# Reshaping a nanobody against a DUF86 protein

The starting design was a nanobody that lay across two helices of a DUF86 domain-containing protein from Planctomycetota, and over the stretch connecting them.

Target sequence: MQPETRKFLYDVFQACEGLLEFTEGKNLADYKAELLLRSGVERQLMIIGEALSQAEKIDSNISNTISNIRQIVNLRNVIVHGYSTIENETIWGILQEHVPKLHEQVKILLGK

Starting nanobody: EVQLVESGGGLVQAGGSLRLSCVASGITDDSPLQAWYRQPPGNERDWVATIISKRPRYADSVKGRFTVSRDNAKNTLYLQMNSLEPEDTATYYCWDLTDNIWGQGTLVTVSS

In silico complex, binder last:
């Protein structure tokens, strides 16, 4: 794995750990009520999408391990373009379904 | 390039059932991030349901009455609508969040 690819994957790993920490002990009602939590989550998802996009450009083989990479990269694009119609329930679902899997997949790629 | 076509809309009596289909043309992944929205006449577009991989999430107004599902072999997203009410009258749209593509919509009219 190229050093630059590893750096981007480490950025993804750190952002995933942040998301898990931010949401620990929280539920959907908390997420809908707390602007700071939503803002932090959106920021970390944007970091993840950008870092995965950059890593994939350098080393396209990471998509063999990170099965949902296209979904996560394109979610960043939806957030950035101001599609504020994406529902809190959908983002919360992504946090519950995709982020833990991504965290483990990147952990494997980094040899942790 | 992904294109989405909804079908199955029509006129149905209150208490009735209807199944909507959204056929995707083009190549989609095995774990799409797709949703149903609806736009009542003269109103804003409202979220109905999202499917994340195989796990559905629903708006409170439709929970227990509507079921979202996907047939990957047919590249088709379904919305089974039971116990329909006049308030469910709307144009129903499918949305592929991964590619940020909307269908053209299918009209559902629920009569008293």
């Amino acid at each position: 794995m190229q050093p630059e690819t590893r750096k981007f994957l480490y950025d993804v790993f750190q952002a995933c750990e942040g998301l898990l920490e931010f949401t620990e002990g929280k539920n959907l009602a908390d997420y809908k009520a707390e602007l700071l939590l939503r803002s932090g989550v959106e920021r970390q998802l944007m970091i993840i999408g950008e870092a995965l996009s950059q890593a994939e450009k350098i080393d396209s083989n990471i998509s063999n391990t990170i099965s949902n990479i296209r979904q996560i990269v394109n979610l960043r694009n939806v957030i950035v373009h101001g599609y504020s119609t994406i529902e809190n329930e959908t983002i919360w679902g992504i946090l519950q379904e995709h982020v833990p899997k991504l965290h483990e997949q990147v952990k494997i790629l980094l040899g942790k | 390039e992904v294109q989405l076509v909804e079908s199955g809309g029509g006129l149905v009596q209150a208490g009735g059932s209807l199944r909507l289909s959204c056929v995707a043309s083009g190549i989609t992944d095995d774990s799409p991030l797709q949703a149903w929205y609806r736009q009542p006449p003269g109103n804003e577009r409202d979220w109905v349901a999202t499917i994340i991989s195989k796990r559905p999430r629903y708006a409170d107004s439709v929970k227990g009455r509507f079921t979202v599902s996907r047939d990957n072999a047919k590249n088709t997203l379904y919305l089974q609508m039971n116990s329909l009410e006049p308030e469910d009258t709307a144009t129903y749209y499918c949305w592929d969040l991964t590619d940020n593509i909307w269908g053209q919509g299918t009209l559902v009219t629920v009569s008293s």

Residues are numbered sequentially along each chain, not by an antibody scheme. Every structure and outcome here was computed, and none was measured in an assay.

The binder's CDR1 hydrogen-bonded to target Q71 on one helix and set L33 against target I94 on the other. CDR2 followed that second helix from target T90 to E97, where binder R55 and R57 formed salt bridges. CDR3 spanned target R70, Q71, N74, V78, Y83 and I86, while framework residues Y37 and W47 met the target around T85, E87 and E89.

A script chose the changes, making each on the best design so far, here called the working design.

## The CDR2 and CDR3 anchors

Following T50K+R55M, the binder was predicted to bind less tightly. Binder T50 had rested on target T90 and hydrogen-bonded to it, and binder R55 had paired with target E97. Lysine is much longer than threonine, and methionine has no charge to offer a glutamate, so either could have hurt. The variant had no reliable pose to help separate them, and both were dropped.

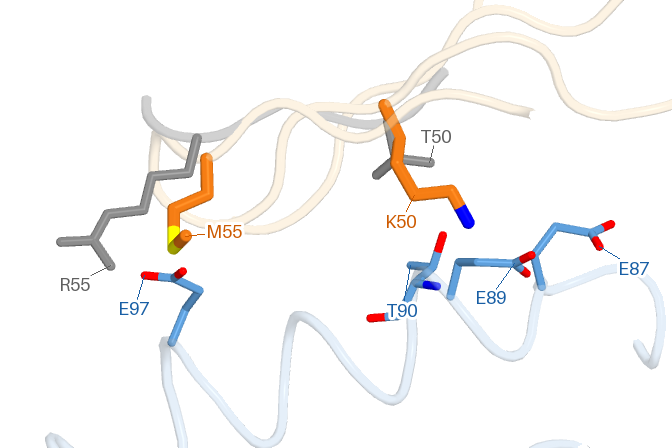
T50K+R55M laid onto the earlier pose near target T90 and E97, with old side chains gray, new ones orange and target residues blue. Dashes in these pictures mark polar contacts in a single prediction; a bond that most other predictions lack is treated as absent in the text.

Predicted binding after L97V was weaker. Binder L97 had lain against target I86, and valine, though also nonpolar, is a carbon shorter. Lost reach is a plausible cause, but the complex was too uncertain to show it. Leucine stayed.

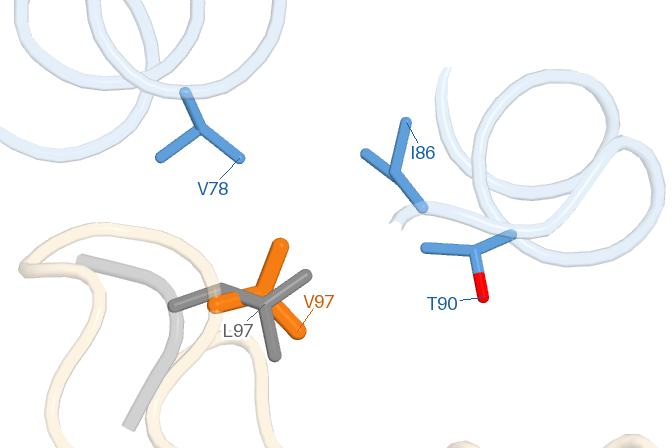
L97V beside target V78, I86 and T90.

## CDR1 and the edges of the site

On this prediction, P32Y would make binding stronger. Both proline and tyrosine only grazed target Q71, so the residue's own contacts did not explain the gain. The differences lay elsewhere: binder L33 picked up target T90, and binder L97 left target I86 for Q71, N74 and L75. Removing a rigid proline may have let the loops settle differently. This became the working design.

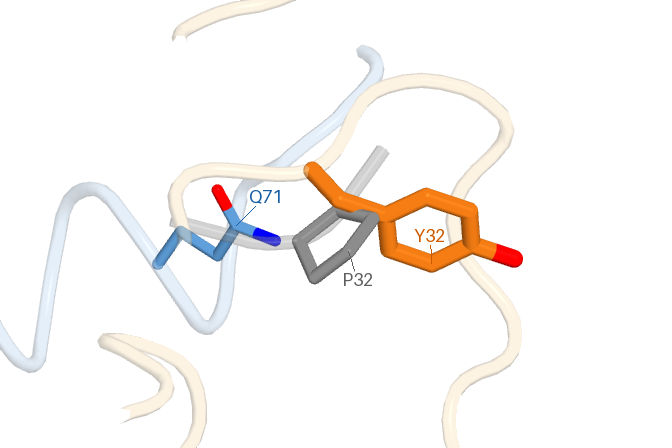
P32Y beside target Q71.

With S31G+R57Y introduced, the predicted affinity rose. Glycine kept the hydrogen bond to target Q71, which came from the binder's backbone. At binder position 57, tyrosine gave up the salt bridge to target E97, stayed on G93 and added E89. A glycine like target G93 leaves a bare patch of helix that could suit a flat ring. Binder T98 also gained packing on target Q71, while binder N100 drew away from V78. Neither change can take the credit alone, and both were carried forward.

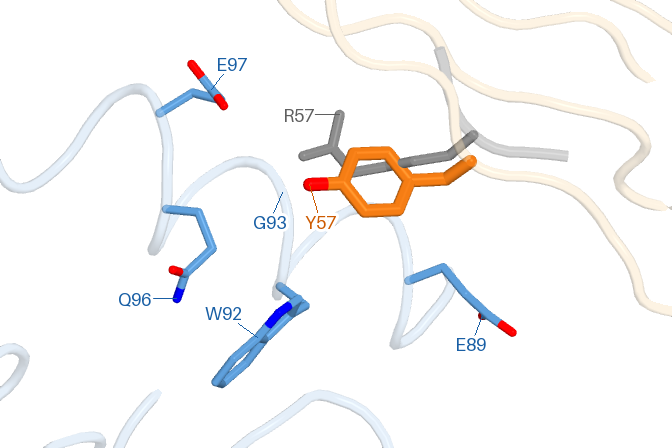
R57Y with target E89, W92, G93, Q96 and E97.

## CDR3 along the Q71 helix

Following N100I, the binder was predicted to bind about as tightly as the working design. Asparagine had made only a glancing contact near target N74 and V78, whereas isoleucine settled against both. The added contact brought no clear benefit, perhaps because this spot is at the rim of the interface. The working design kept N100.

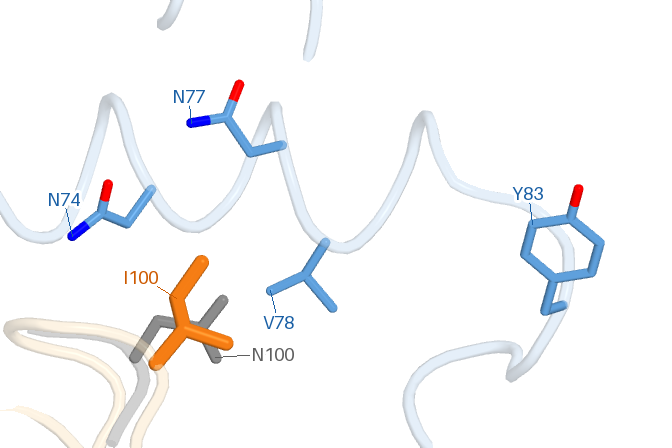
N100I near target N74, N77, V78 and Y83.

Computed binding after L97W was weaker. Leucine had fitted against target Q71, N74 and L75. The much larger tryptophan kept Q71 but reached toward target N68, I94 and H98, and binder I52 lost its own contacts with I94 and H98. The ring seemed to abandon leucine's place and intrude on a neighbor's. New contacts elsewhere, including a hydrogen bond from binder D99 to target N74, did not compensate, and the change was discarded.

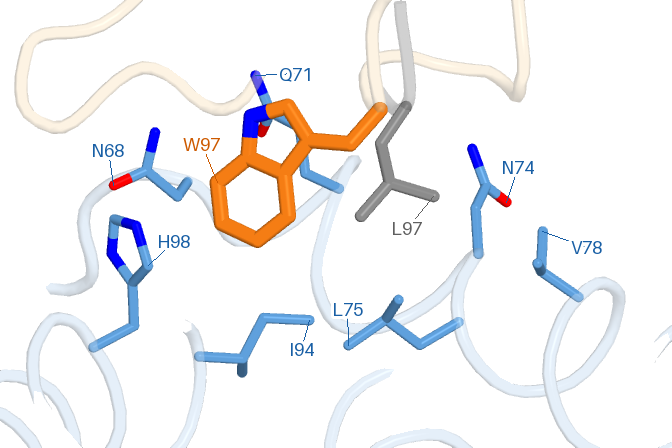
L97W among target N68, Q71, N74, L75, I94 and H98.

On this prediction, Y58F+T98S would leave binding about the same. Binder Y58 had hardly reached target E89, and phenylalanine made no lasting contact. Serine at binder position 98 stayed against target Q71, but lost threonine's contact with R70 and its hydrogen bonds to Q71 and N74. Binder Y57 meanwhile gained a hydrogen bond to target E97. Either the lost contacts mattered little or the gain offset them. Neither change was kept.

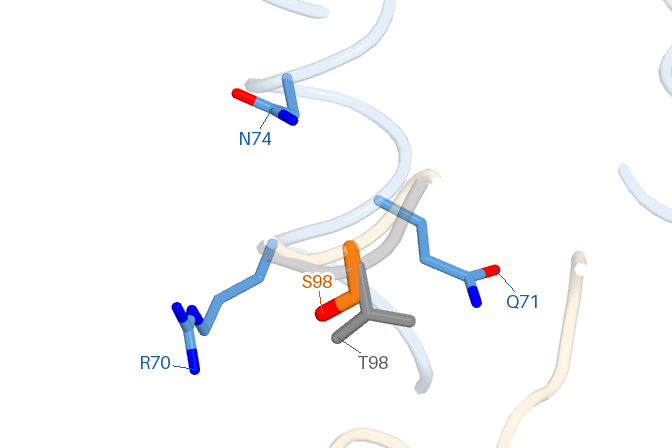
T98S beside target R70, Q71 and N74.

## CDR2 along the E97 helix

With R55K introduced, the predicted affinity held roughly steady. Lysine still lay against target E97 but did not form arginine's salt bridge. That exact pairing therefore seemed dispensable, at least with a long, positive side chain still nearby. Arginine remained in the working design.

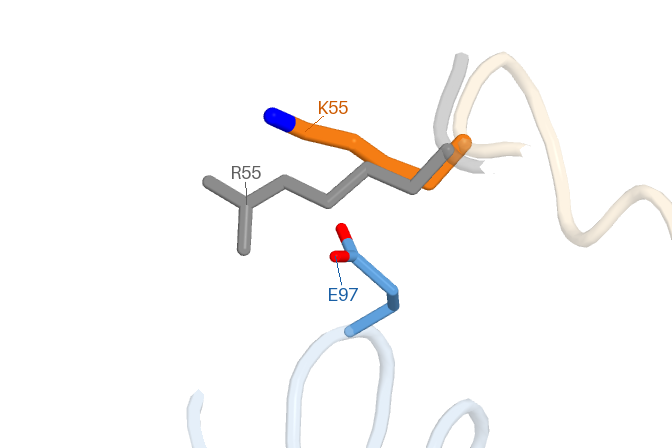
R55K next to target E97.

Following I52N, the binder was expected to bind far less tightly. Binder I52 had nestled among target G93, I94, E97 and H98. Asparagine is similar in size, but its amide needs hydrogen-bond partners and is costly to bury. That may explain the loss, although no dependable pose emerged to confirm it. The change was dropped.

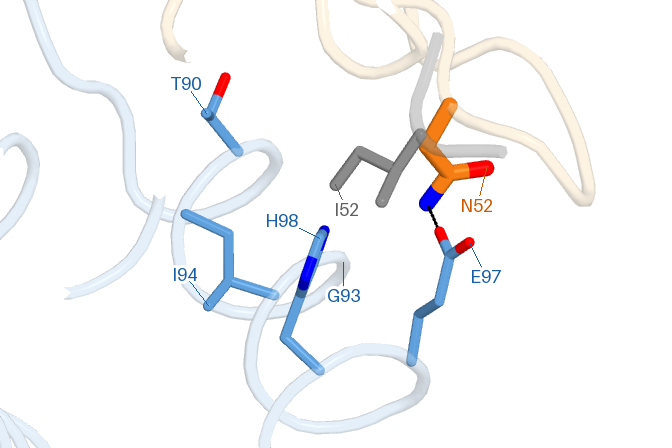
I52N with target T90, G93, I94, E97 and H98.

## The patch around target L75

Predicted binding after L97V, now made on the updated working design, was much weaker. Valine lost leucine's hold on target Q71, N74 and L75, and only brushed V78 and I86. Binder T98 also lost its hydrogen bonds to target Q71 and N74, and binder L33 came off T90. The shorter side chain appeared to loosen its surroundings as well as its own site, so leucine was retained.

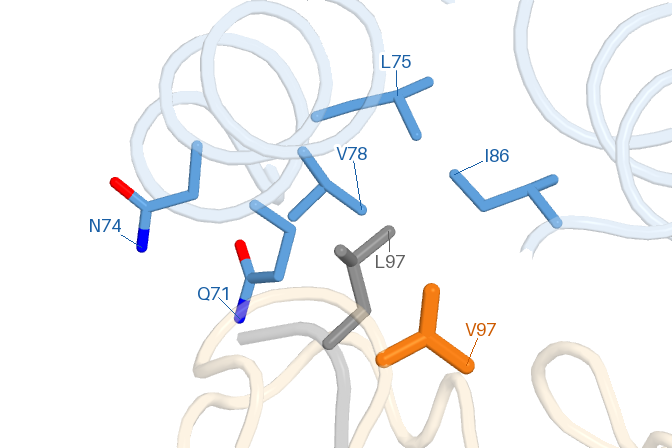
L97V with target Q71, N74, L75, V78 and I86.

On this prediction, L97N would make binding far weaker. Asparagine hydrogen-bonded to the backbone of target Q71, but leucine's snug contact with the helix was gone. Binder L33 lost target I94, and binder D99 lost a salt bridge to target R70. A polar bond was apparently a poor trade for a well-fitted nonpolar side chain, and the working design stood.

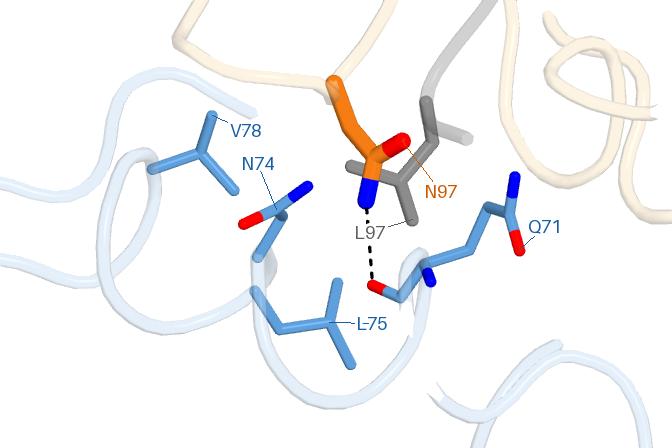
L97N beside target Q71, N74, L75 and V78.

With L97Y introduced, the modelled affinity fell sharply. The variant could not be placed on the target with confidence, so the ring's contacts were unknown. Together with valine, asparagine and tryptophan, it suggested that the patch at target Q71, N74 and L75 selects for leucine's size and shape as well as its greasiness. L97 stayed.

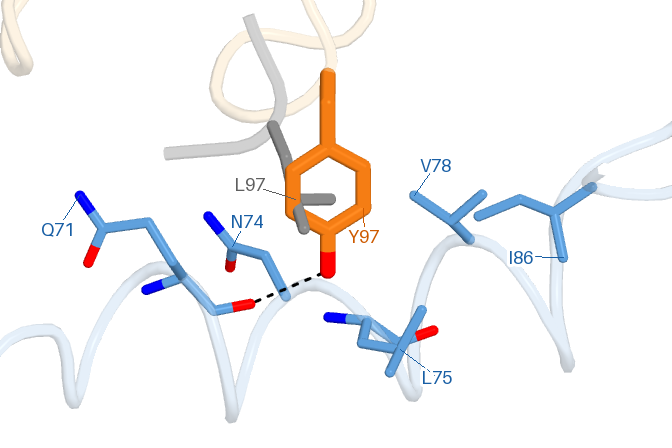
L97Y near target Q71, N74, L75, V78 and I86.

## Where CDR1 meets its neighboring loops

Following Y32H+I52M, the binder was predicted to bind much less tightly, and its pose shifted. Binder Y32 had lightly touched target N68, Q71 and H98, whereas histidine skimmed N74. The longer methionine kept target I94 and H98 but left G93 and E97 for Q71 and L75, both of which binder L97 lost. Methionine may have competed for leucine's place, though the histidine could also have contributed. Both were discarded.

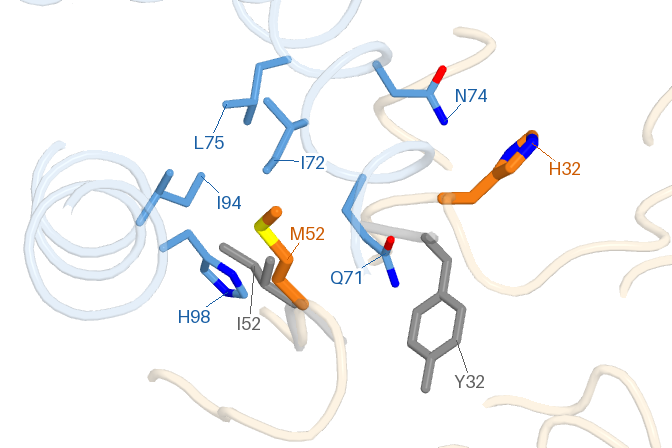
Y32H+I52M near target Q71, N74, L75, I94 and H98, with the old binder laid onto the new pose.

Computed binding after G31P+T98S was about the same. Proline, which has no backbone NH to donate, lost glycine's hydrogen bond to target Q71. Serine at binder position 98 again gave up target R70 and the hydrogen bond to Q71, but this time kept the backbone bond to N74. These hydrogen bonds to Q71 seemed to contribute little. The working design was unchanged.

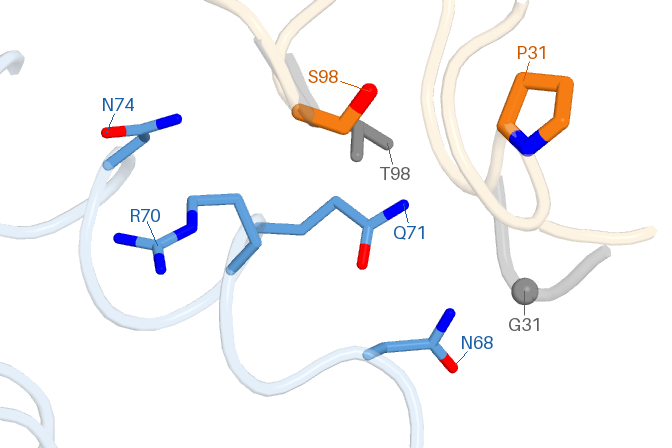
G31P+T98S with target N68, R70, Q71 and N74.

## The surface around target I94 and H98

On this prediction, I52V would strengthen binding. Valine, one carbon smaller, let go of target I94 but kept G93, E97 and H98. Around it, binder Y32 gained a backbone hydrogen bond to target H98, binder S53 met target E97, and binder Y57 reached target W92. Trimming the side chain while keeping it branched and nonpolar may have let the loops sit closer to the helix. V52 joined the working design.

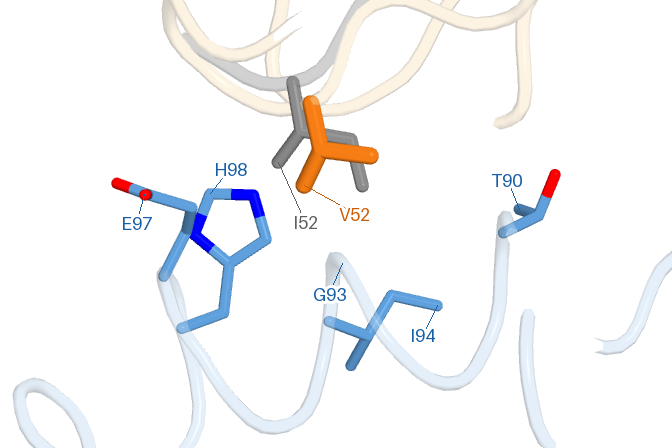
I52V against target T90, G93, I94, E97 and H98.

With L33Y+N100K introduced, the predicted affinity dropped steeply and the pose moved. Binder L33 had rested on target T90 and I94. Tyrosine left T90 and stretched across target Q71, L75, I94 and H98, hydrogen-bonding to H98 and the Q71 backbone. Lysine, like the asparagine before it, made only faint contact around target V78. Binder Y32 lost target N68, Q71 and its bond to H98. This design alone could not show which change was responsible, and neither was kept.

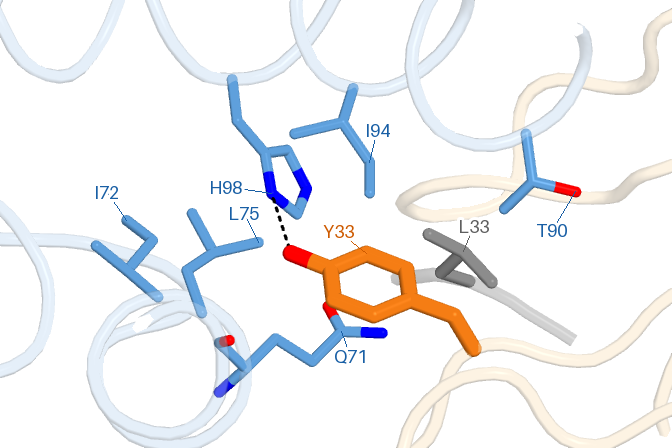
L33Y with target Q71, I72, L75, T90, I94 and H98.

Following L33Y on its own, the binder was again predicted to bind far less tightly, so the tyrosine was enough to cause a large loss. It traded target T90 for Q71 and H98, hydrogen-bonding to the histidine. Binder Y32 and V52 lost their own holds on H98, and binder Y37 lost a hydrogen bond to target E87. The ring seemed to win its contacts at its neighbors' expense. Leucine remained.

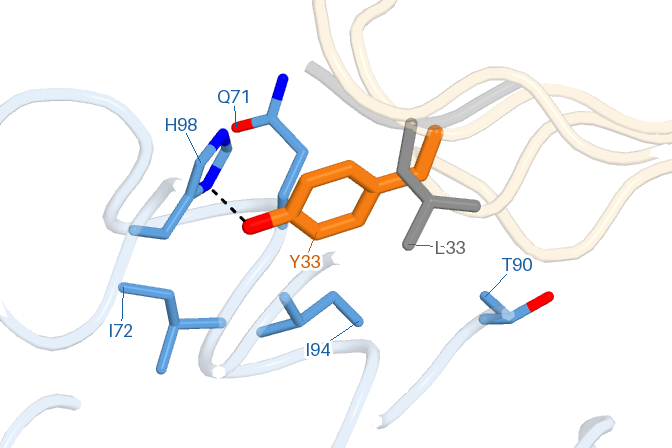
L33Y alone, near target Q71, I72, T90, I94 and H98.

Predicted binding after V52Y was far weaker, and the binder adopted a different pose. Valine had sat on target G93, E97 and H98. Tyrosine kept H98 but otherwise lay against target I94 and Q71, hydrogen-bonding to the Q71 backbone. The ring was probably too large for the space that valine filled, and it was not carried forward.

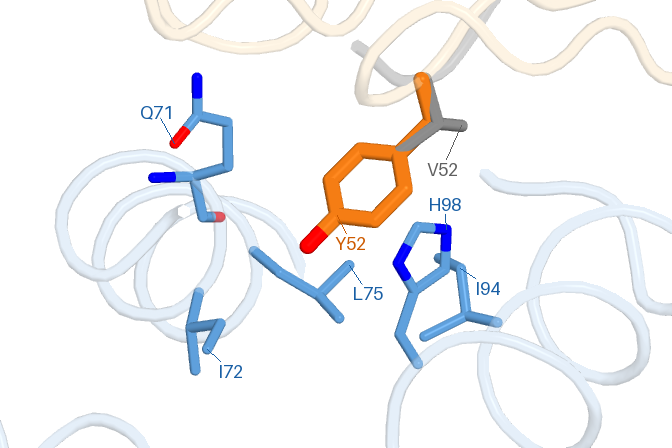
V52Y near target Q71, I72, L75, I94 and H98, with the old binder laid onto the new pose.

## What this target wants from a binder

The best design combined S31G, P32Y, I52V and R57Y. It was predicted to bind far more tightly than the starting nanobody, with a confidently modelled interface.

Final nanobody: EVQLVESGGGLVQAGGSLRLSCVASGITDDGYLQAWYRQPPGNERDWVATIVSKRPYYADSVKGRFTVSRDNAKNTLYLQMNSLEPEDTATYYCWDLTDNIWGQGTLVTVSS

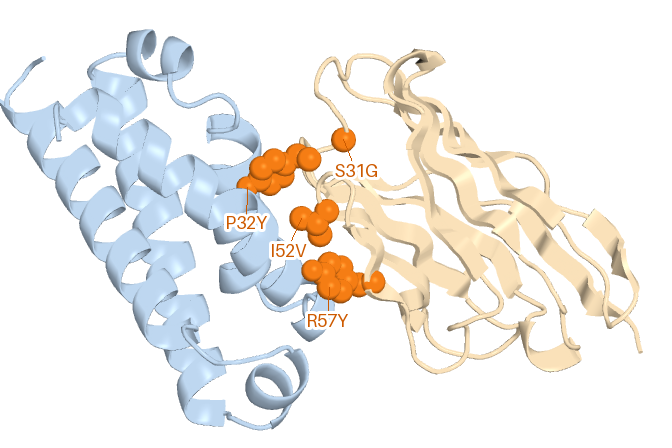
The final complex, with the target pale blue, the binder pale orange and side chains that differ from the start as orange spheres.

The predictions favored closely fitted nonpolar side chains at three binder positions. Position 97 needed leucine against target Q71, N74 and L75. Position 52 did best with a small, branched valine over target G93, E97 and H98. Position 33 preferred leucine to tyrosine on target T90 and I94.

Aromatic rings were favored around that core: binder Y32 against target N68, Q71 and H98, and binder Y57, which arrived together with G31, over target E89, W92 and G93. The final model also held binder T50 on target T90, framework Y37 and W47 around target E87 and E89, and salt bridges from binder R55 to target E97 and binder D99 to target R70, though none of these was shown to be essential. Binder positions 31, 55, 58, 98 and 100 tolerated some substitutions with little predicted effect.

The predictions argued against aromatic rings at binder positions 33, 52 and 97, asparagine at 52 or 97, and shortening L97. In these models, a new hydrogen bond or a wider reach did not pay when it disturbed the fit of the neighboring residues.